# Mutational analysis of a minibinder against a nickel uptake protein

The target is the nickel uptake substrate-specific transmembrane region from Planctomycetota.

Target sequence: MHPVAMMNRSTYYVAVALCFAICTGCSDGGPELASVTGVVTIDGRPIPNAVLTFVPEEGSPSYGQTSRDGHYALMFTDTKQGAMLGTHQVSIEMQRISKEEMAEMKAQGMEVPDKSVDIPKAYRQPGALTAEVKRGSNAIDFHLEAKTK

Starting binder sequence: SDGHLLYAYLNEIEKKIEKFRRQARRNPGGTPEQRAEAKKFLKLLKRLAKKSSQARALLEEFEKVLA

Here is the predicted structure of the unmutated complex.
């Protein structure tokens, strides 16, 4: 009568084939990521050796480390660059040496310099900085101030 | 207030590597004292390299001096 009745049997085979395709399609895994790069400064001067943490509203964070010139690029894993899409809370912390490391440097004749400019505590925790990560490439800069009135 | 920023020491580390490089040119293999100093510095630099890519680059540079 109608080709539709015969297609019900064909639709059954298509549904089974779709189950196979769905199972094989699940192997791609992982969230969509976007490239994130930028510069970090404090009072206009680049900040080297800082660690950035981008925490999305849902999902896994991404991390970056600034170079000598204050440039960073985010990593999602050891092998995947970028960050998840959407709004992130951002924190920035400078890397420190331990008292043991400092003592070893002094014992080896390396002069211990006075304090350099540090990042205010407010930037070292979530809440002060946010960023929006969009599909494609993102250039996101942070121009920090040493004094927060 | 506790601890010092790693950035502030990078120039001192580079100066130390250059000192060892000059010593290696003048006296390949070095004196026993120079070798002992290089071992102590290498141990410290390996520890710093675990926390900083800039320190890791300096470690790689110093390993070339020791080769």
């Amino acid at each position: 009568m109608h080709p539709v009745a015969m297609m019900n049997r064909s639709t059954y085979y298509v549904a089974v084939a779709l189950c196979f395709a769905i199972c094989t399609g699940c192997s791609d895994g992982g969230p969509e990521l976007a490239s994130v790069t930028g510069v970090v400064t404090i009072d206009g001067r680049p900040i080297p050796n800082a660690v950035l943490t981008f925490v999305p509203e849902e999902g896994s964070p991404s991390y970056g480390q600034t170079s000598r010139d204050g440039h960073y690029a985010l990593m999602f894993t050891d092998t995947k660059q970028g960050a998840m899409l959407g709004t992130h809370q951002v924190s920035i912390e400078m890397q420190r040496i331990s008292k043991e490391e400092m003592a070893e440097m002094k014992a080896q004749g390396m002069e211990v310099p006075d304090k350099s400019v540090d990042i205010p505590k407010a930037y070292r925790q979530p809440g002060a900085l946010t960023a929006e990560v969009k599909r494609g490439s993102n250039a996101i800069d942070f121009h920090l101030e040493a004094k927060t009135k | 207030s506790d601890g010092h920023l790693l950035y502030a020491y990078l120039n001192e580390i580079e100066k130390k590597i250059e000192k060892f490089r000059r010593q290696a040119r003048r006296n390949p293999g070095g004196t026993p004292e120079q070798r002992a100093e290089a071992k102590k510095f290498l141990k410290l630099l390996k520890r710093l390299a675990k926390k900083s890519s800039q320190a890791r680059a300096l470690l790689e540079e110093f390993e070339k001096v020791l080769a």

None of these binders has been made or assayed; all structures and binding effects are predictions.

## 1. Tyr7Glu

The mutant Tyr7Glu, in the binder's first helix, is predicted to be affinity-enhancing. Like the tyrosine, glutamate rests against target Pro48, but it adds a hydrogen bond to target Asn49, which plausibly explains the gain. Binder Asp2 also acquires a salt bridge to target Arg124. This mutant becomes the template, the best design so far, on which further mutations are made and judged.

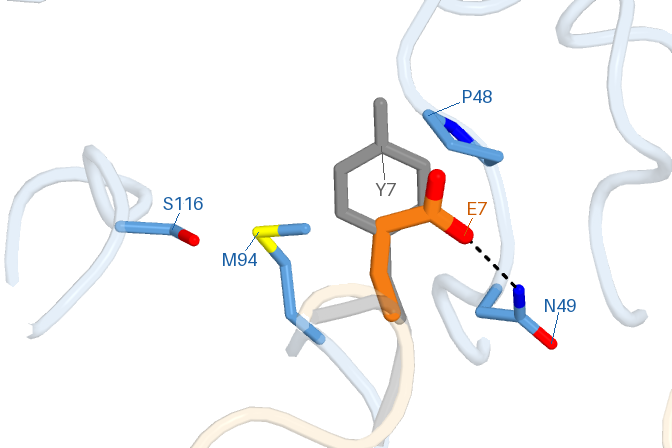
Tyr7Glu beside target Pro48 and Asn49, with the old side chain gray, the new one orange and target residues blue. Here and below, any dashes link polar atoms that lie close in one sampled model; only those that persist from model to model count as bonds in the text.

## 2. Tyr9Arg

When Tyr9Arg is applied in helix 1, predicted binding weakens greatly. The tyrosine lies against target Ile97, Met105 and Val112, whereas the mutant cannot be placed reliably on the target. In this template, exchanging an aromatic ring for a charged group probably disrupts packing on that hydrophobic patch. The mutation is dropped.

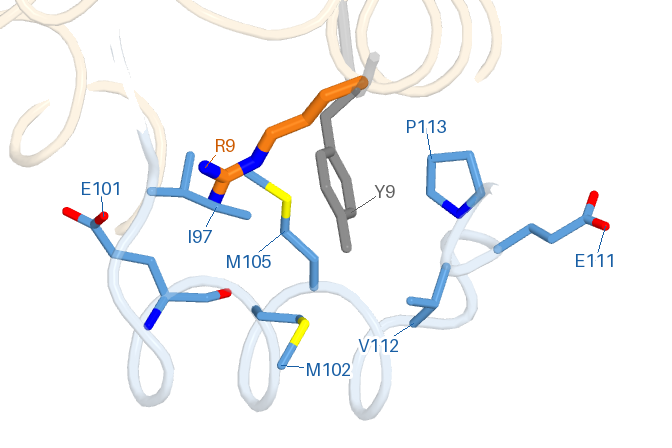
Tyr9Arg, overlaid on the template's pose, near target Ile97, Met105 and Val112.

## 3. Asp2Glu

Once Asp2Glu is introduced into the N-terminal loop, the modelled interaction persists at about the same strength. Aspartate's backbone hydrogen bond to target Arg96 and salt bridge to Arg124 give way to a salt bridge with Arg96, while the like-charged target Asp118 stays close. One ion pair seems to substitute for another, and the template keeps Asp2.

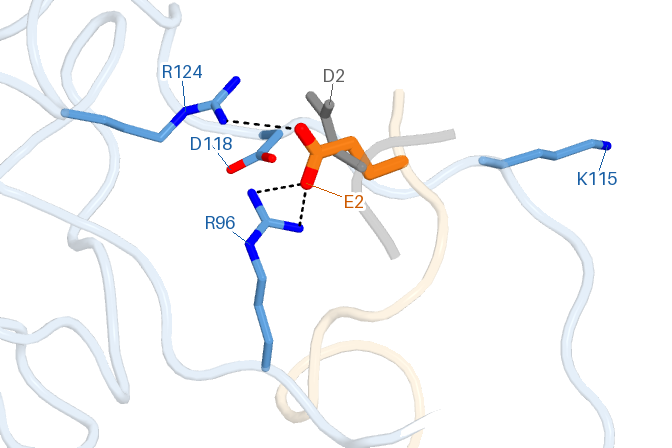
Asp2Glu with target Arg96, Asp118 and Arg124.

## 4. Leu5Gln, Tyr9Arg and Lys16His

The mutant combining Leu5Gln, Tyr9Arg and Lys16His is predicted to be strongly affinity-reducing. In the template, loop residue Leu5 touches target Met94, Arg96, Ser116 and Asp118, while Lys16 in helix 1 engages target Gln108 and Met110. No dependable binding mode emerges for the mutant, which is discarded. Tyr9Arg alone has a similar effect, so little can be inferred about the other mutations.

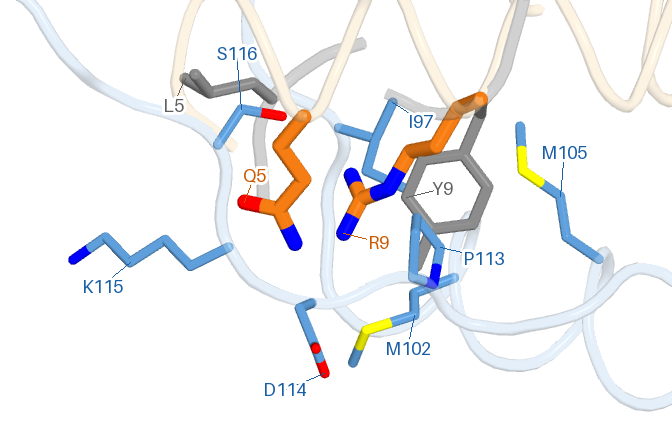
Tyr9Arg and Leu5Gln, overlaid on the template's pose, near target Ile97, Met105 and Ser116.

## 5. Glu12Arg, Leu48Tyr and Gln54Asn

With Glu12Arg, Leu48Tyr and Gln54Asn applied, one in each helix, binding is expected to weaken sharply. Arg12 keeps target Met110 and hydrogen-bonds to the Glu111 backbone; Tyr48 adds target Ile97 to Glu101 and Met105; Asn54 holds target Asn49 but trades Arg68 for Ser67. Binder Lys51 stops packing against target Gln95. These modest changes do not explain so large a loss, and the template stands.

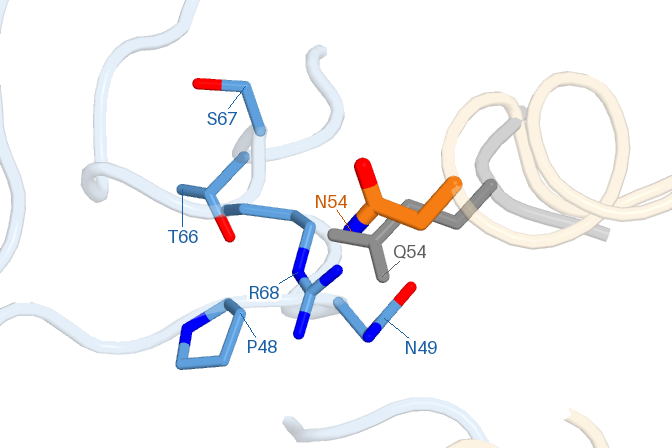
Gln54Asn among target Asn49, Ser67 and Arg68.

## 6. Glu7Lys

Once Glu7Lys is introduced into helix 1, the predicted interaction weakens greatly. Lysine retains neither the packing with target Pro48 nor the hydrogen bond to Asn49. The binder shifts, and its His4 loses a backbone hydrogen bond to target Ile97. A longer, positive side chain that cannot accept hydrogen bonds appears ill suited here, and Glu7 stays.

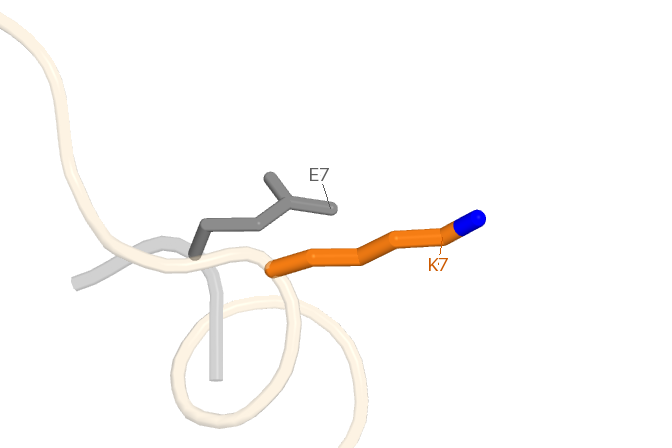
Glu7Lys, with the template superposed on the new pose and no target residue near enough to draw.

## 7. Phe41Tyr

The helix 2 mutant Phe41Tyr is computed to be strongly affinity-reducing. Either ring meets target Met110, but the backbone hydrogen bond from position 41 to target Gln108 disappears, as do bonds from binder Lys16 to Gln108 and from the binder's Ser53 side chain to target Gln65. The added hydroxyl may be hard to accommodate without disturbing neighbouring residues. Phe41 is retained.

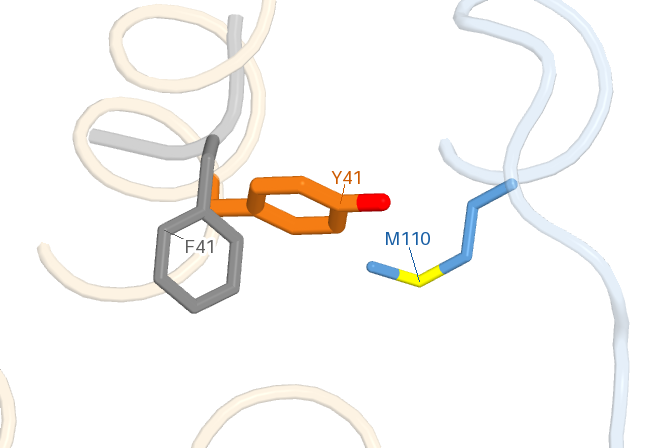
Phe41Tyr beside target Met110, with the template superposed on the new pose.

## 8. Asp2Glu, His4Arg and Leu6Ser

When Asp2Glu, His4Arg and Leu6Ser are applied near the N-terminus, predicted binding falls steeply. In the template, His4 and Leu6 pair backbone to backbone with target Ile97 and Gln95, respectively, and both pack against Ile97. The mutant has no well-defined placement and is set aside. Since Asp2Glu alone changes little, lost packing at position 4 or 6 is the likelier cause.

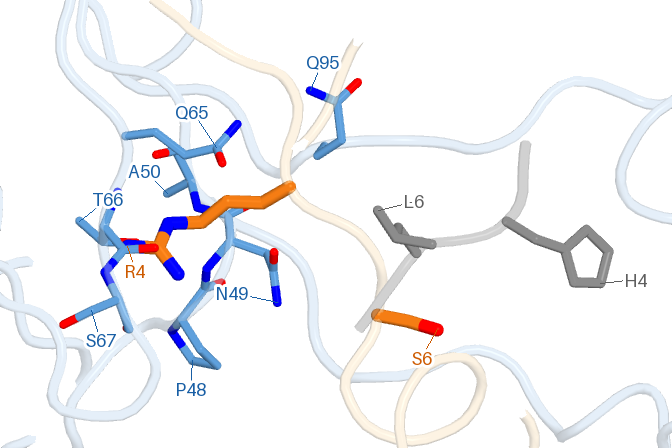
Leu6Ser and His4Arg, overlaid on the template's pose, with target Asn49, Gln65 and Gln95.

## 9. Lys51Ile

Once Lys51Ile enters helix 2, the modelled interaction becomes much weaker. Lysine forms a salt bridge with target Glu101 and hydrogen-bonds to the Arg96 backbone, while its own backbone bonds to target Gln65 and Gln95. The mutant's position on the target is uncertain, probably because isoleucine lacks lysine's reach and charge. The template keeps Lys51.

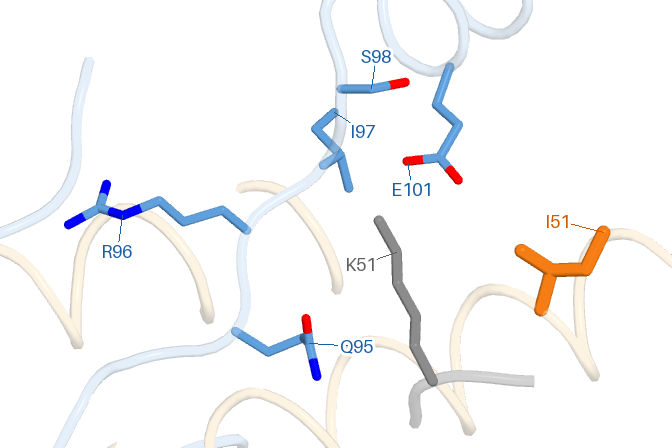
Lys51Ile, overlaid on the template's pose, near target Gln95, Arg96 and Glu101.

## 10. Leu6Arg

Leu6Arg, at the start of helix 1, is predicted to be strongly affinity-reducing. Leucine nestles against target Gln95 and Ile97, whereas arginine yields no trustworthy model of the complex. Together with the serine-containing mutant, this suggests that the backbone pairing needs a hydrophobic side chain beside it. Leu6 remains.

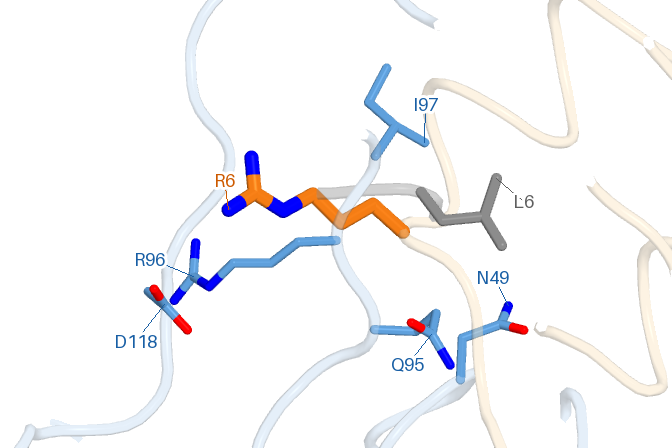
Leu6Arg, overlaid on the template's pose, near target Gln95, Arg96 and Ile97.

## 11. Asp2Glu, Tyr9Leu and Gln54Glu

When Asp2Glu, Tyr9Leu and Gln54Glu are applied, binding is expected to weaken. Glu2 only grazes target Arg96 and lacks the Arg124 salt bridge. Leu9 keeps the tyrosine's partners and adds target Pro113, while Glu54 exchanges a hydrogen bond to target Asn49 for a salt bridge with Arg68. The lost polar contacts may outweigh the gains, although no single mutation can be blamed. None is kept.

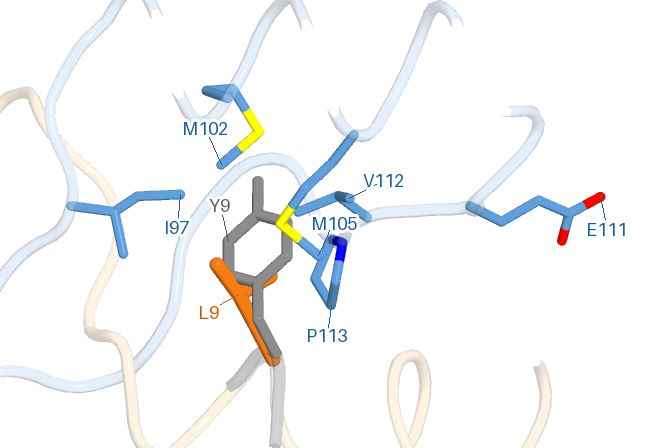
Tyr9Leu with target Ile97, Met105, Val112 and Pro113.

## 12. Leu5Gln, Leu10Ile and Lys16His

Once Leu5Gln, Leu10Ile and Lys16His are introduced, the predicted interaction strengthens. Gln5 still lies against target Met94 and Ser116, and replaces packing with Arg96 and Asp118 by a hydrogen bond to the Val117 backbone. Ile10 merely brushes target Asn49, and His16 keeps target Met110 but gives up the bond to Gln108. The new hydrogen bond may help, but its contribution is not isolated. This mutant becomes the template.

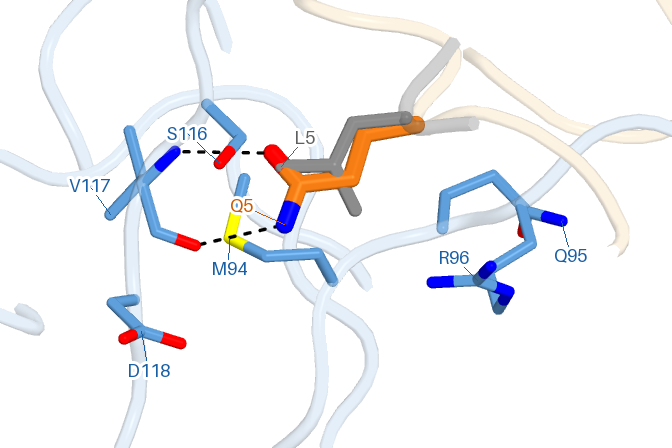
Leu5Gln with target Met94, Ser116 and Val117.

## 13. Asp2Glu

On the new template, Asp2Glu is predicted to be roughly affinity-neutral. The aspartate's salt bridge to target Arg96 is lost, and glutamate sits near the like-charged target Asp118. That this costs so little suggests that ion pairs at this loop position contribute only marginally. The template is unchanged.

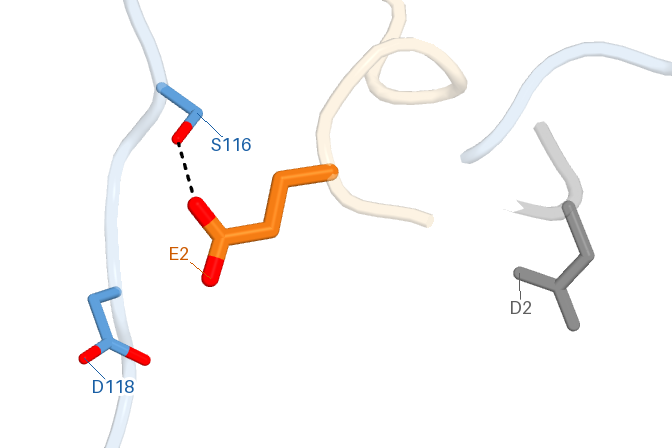
Asp2Glu near target Ser116 and Asp118, with the template superposed on the new pose.

## 14. Asp2Arg, Ile10Glu and Glu12Ile

With Asp2Arg, Ile10Glu and Glu12Ile applied, modelled binding weakens greatly. Arg2 finds no lasting partner, Ile12 preserves contact with target Met110 and Glu111, and the formerly peripheral position 10 forms a salt bridge with target Arg68. The binder moves, breaking the backbone pairing of its His4 with target Ile97 and parting its Gln5 from target Met94. The new contacts apparently cannot compensate, and the mutant is rejected.

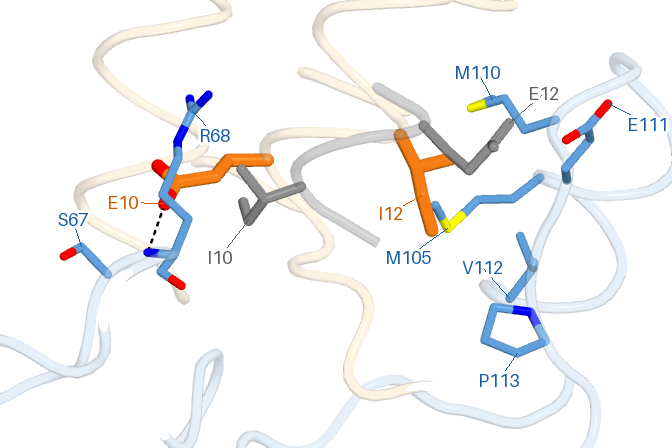
Glu12Ile and Ile10Glu near target Arg68, Met110 and Glu111, with the template superposed on the new pose.

## 15. Glu7Lys, Phe41Trp and Leu48Arg

Once Glu7Lys, Phe41Trp and Leu48Arg are introduced, the computed interaction weakens severely. In the template, Glu7 bonds to target Asn49, Phe41 meets target Met110, and Leu48 lies against target Glu101 and Met105. The mutant adopts no reliable orientation and is dropped. Glu7Lys, already damaging alone in the earlier template, may suffice, leaving the effects of added bulk and charge in helix 2 unresolved.

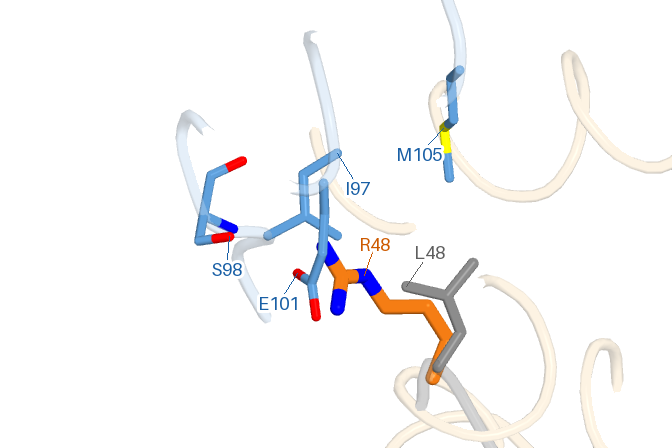
Leu48Arg, overlaid on the template's pose, near target Ile97, Glu101 and Met105.

## 16. Gln5Asn, Tyr9Leu and Lys51Asn

The mutant carrying Gln5Asn, Tyr9Leu and Lys51Asn is predicted to be strongly affinity-reducing. The shorter Asn5 hydrogen-bonds to target Ser116 instead of Val117, and Leu9 exchanges target Met102 for Pro113. Asn51 keeps its backbone bond to target Gln65 but loses the Gln95 packing and Glu101 salt bridge. This fits a need for lysine at position 51, though the other mutations may contribute. The template stands.

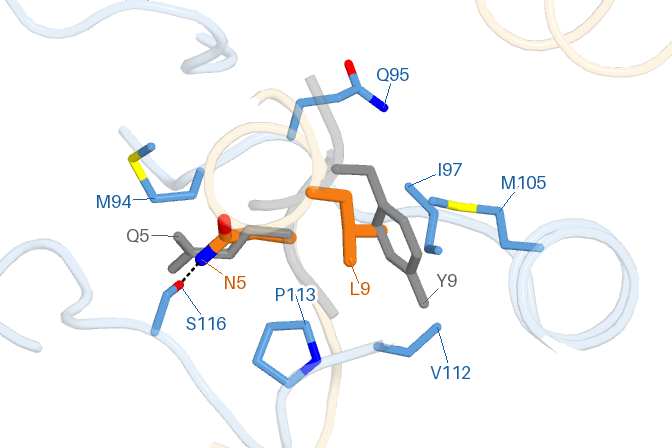
Tyr9Leu and Gln5Asn with target Met94, Ile97, Pro113 and Ser116.

## 17. Ile10Leu, His16Phe and Leu44Asn

When Ile10Leu, His16Phe and Leu44Asn are applied, binding is expected to weaken substantially. Leu10 remains peripheral, and Phe16 extends from target Met110 to Gln108 and Gly109. In helix 2, Asn44 hydrogen-bonds to target Gln108 but abandons leucine's packing against Glu101, Glu104 and Met105. Losing this nonpolar cover on the target helix is a plausible, unisolated cause. The mutations are not retained.

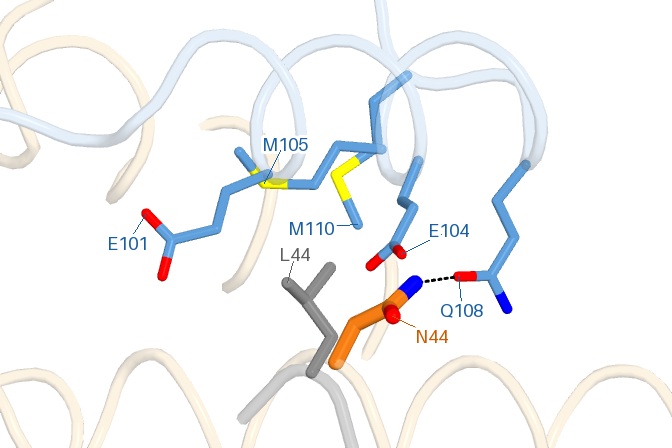
Leu44Asn facing target Glu101, Glu104, Met105 and Gln108.

## 18. Gln5Ile, Tyr9Arg and Asn11Pro

Once Gln5Ile, Tyr9Arg and Asn11Pro are introduced, the predicted interaction strengthens. Ile5 gives up glutamine's hydrogen bond and packs against target Met94, Val117 and Asp118. Arg9 keeps target Ile97 and Met105, presumably through its aliphatic stem, and exchanges Met102 and Val112 for Pro113. Position 11 in helix 1 has no steady target partner before or after, while binder Ser1 and Asp2 gain hydrogen bonds to target Pro113 and Ser116, respectively.

Tyr9Arg is damaging in the earlier template, so its effect evidently depends on context. Proline may reshape the start of the helix and make room for arginine, but no mutant isolates this. All three mutations are kept.

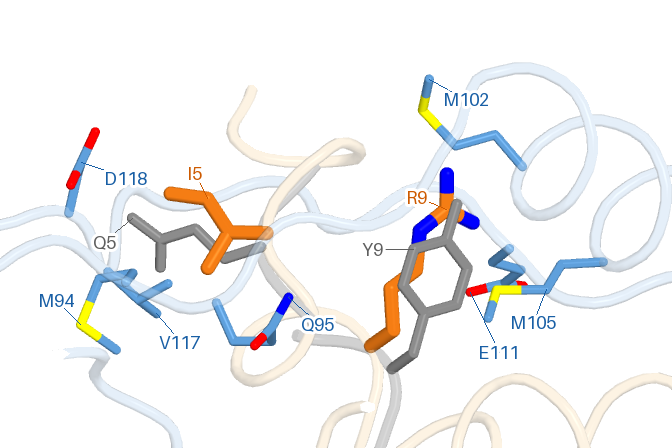
Tyr9Arg and Gln5Ile with target Met94, Met105, Val117 and Asp118.

## What the predictions favor

Mutant 18 is the best design overall, with predicted binding far better than that of the starting binder. It differs from that sequence by Leu5Ile, Tyr7Glu, Tyr9Arg, Leu10Ile, Asn11Pro and Lys16His.

Final binder sequence: SDGHILEARIPEIEKHIEKFRRQARRNPGGTPEQRAEAKKFLKLLKRLAKKSSQARALLEEFEKVLA

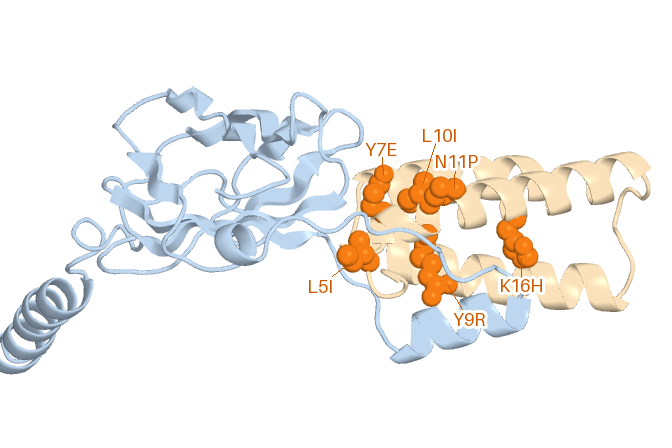
The final complex, with the target pale blue, the binder pale orange and side chains that differ from the start as orange spheres.

The predictions favor a binder whose His4 and Leu6 pair with the backbone of target Ile97 and Gln95, supported by nonpolar packing from Ile5 on target Met94, Phe41 on target Met110, and Leu44 and Leu48 on the target helix around Glu101. The preferred polar contacts are a hydrogen-bond acceptor at position 7 and glutamine at 54, both facing target Asn49, and a long, positive side chain at 51 reaching target Glu101. Binder Arg47 also pairs with target Glu104, although no mutant probes it.

Position 2 accepts either acidic residue. Position 9 appears to need a large side chain against target Ile97 and Met105, with arginine favored only alongside the other final mutations. The predictions disfavor lysine at 7, tyrosine at 41, polar or charged replacements for Leu6, and loss of Lys51. On the weaker evidence of combined mutations, they also disfavor a small polar residue at 44 and new salt bridges gained at the expense of the backbone pairing.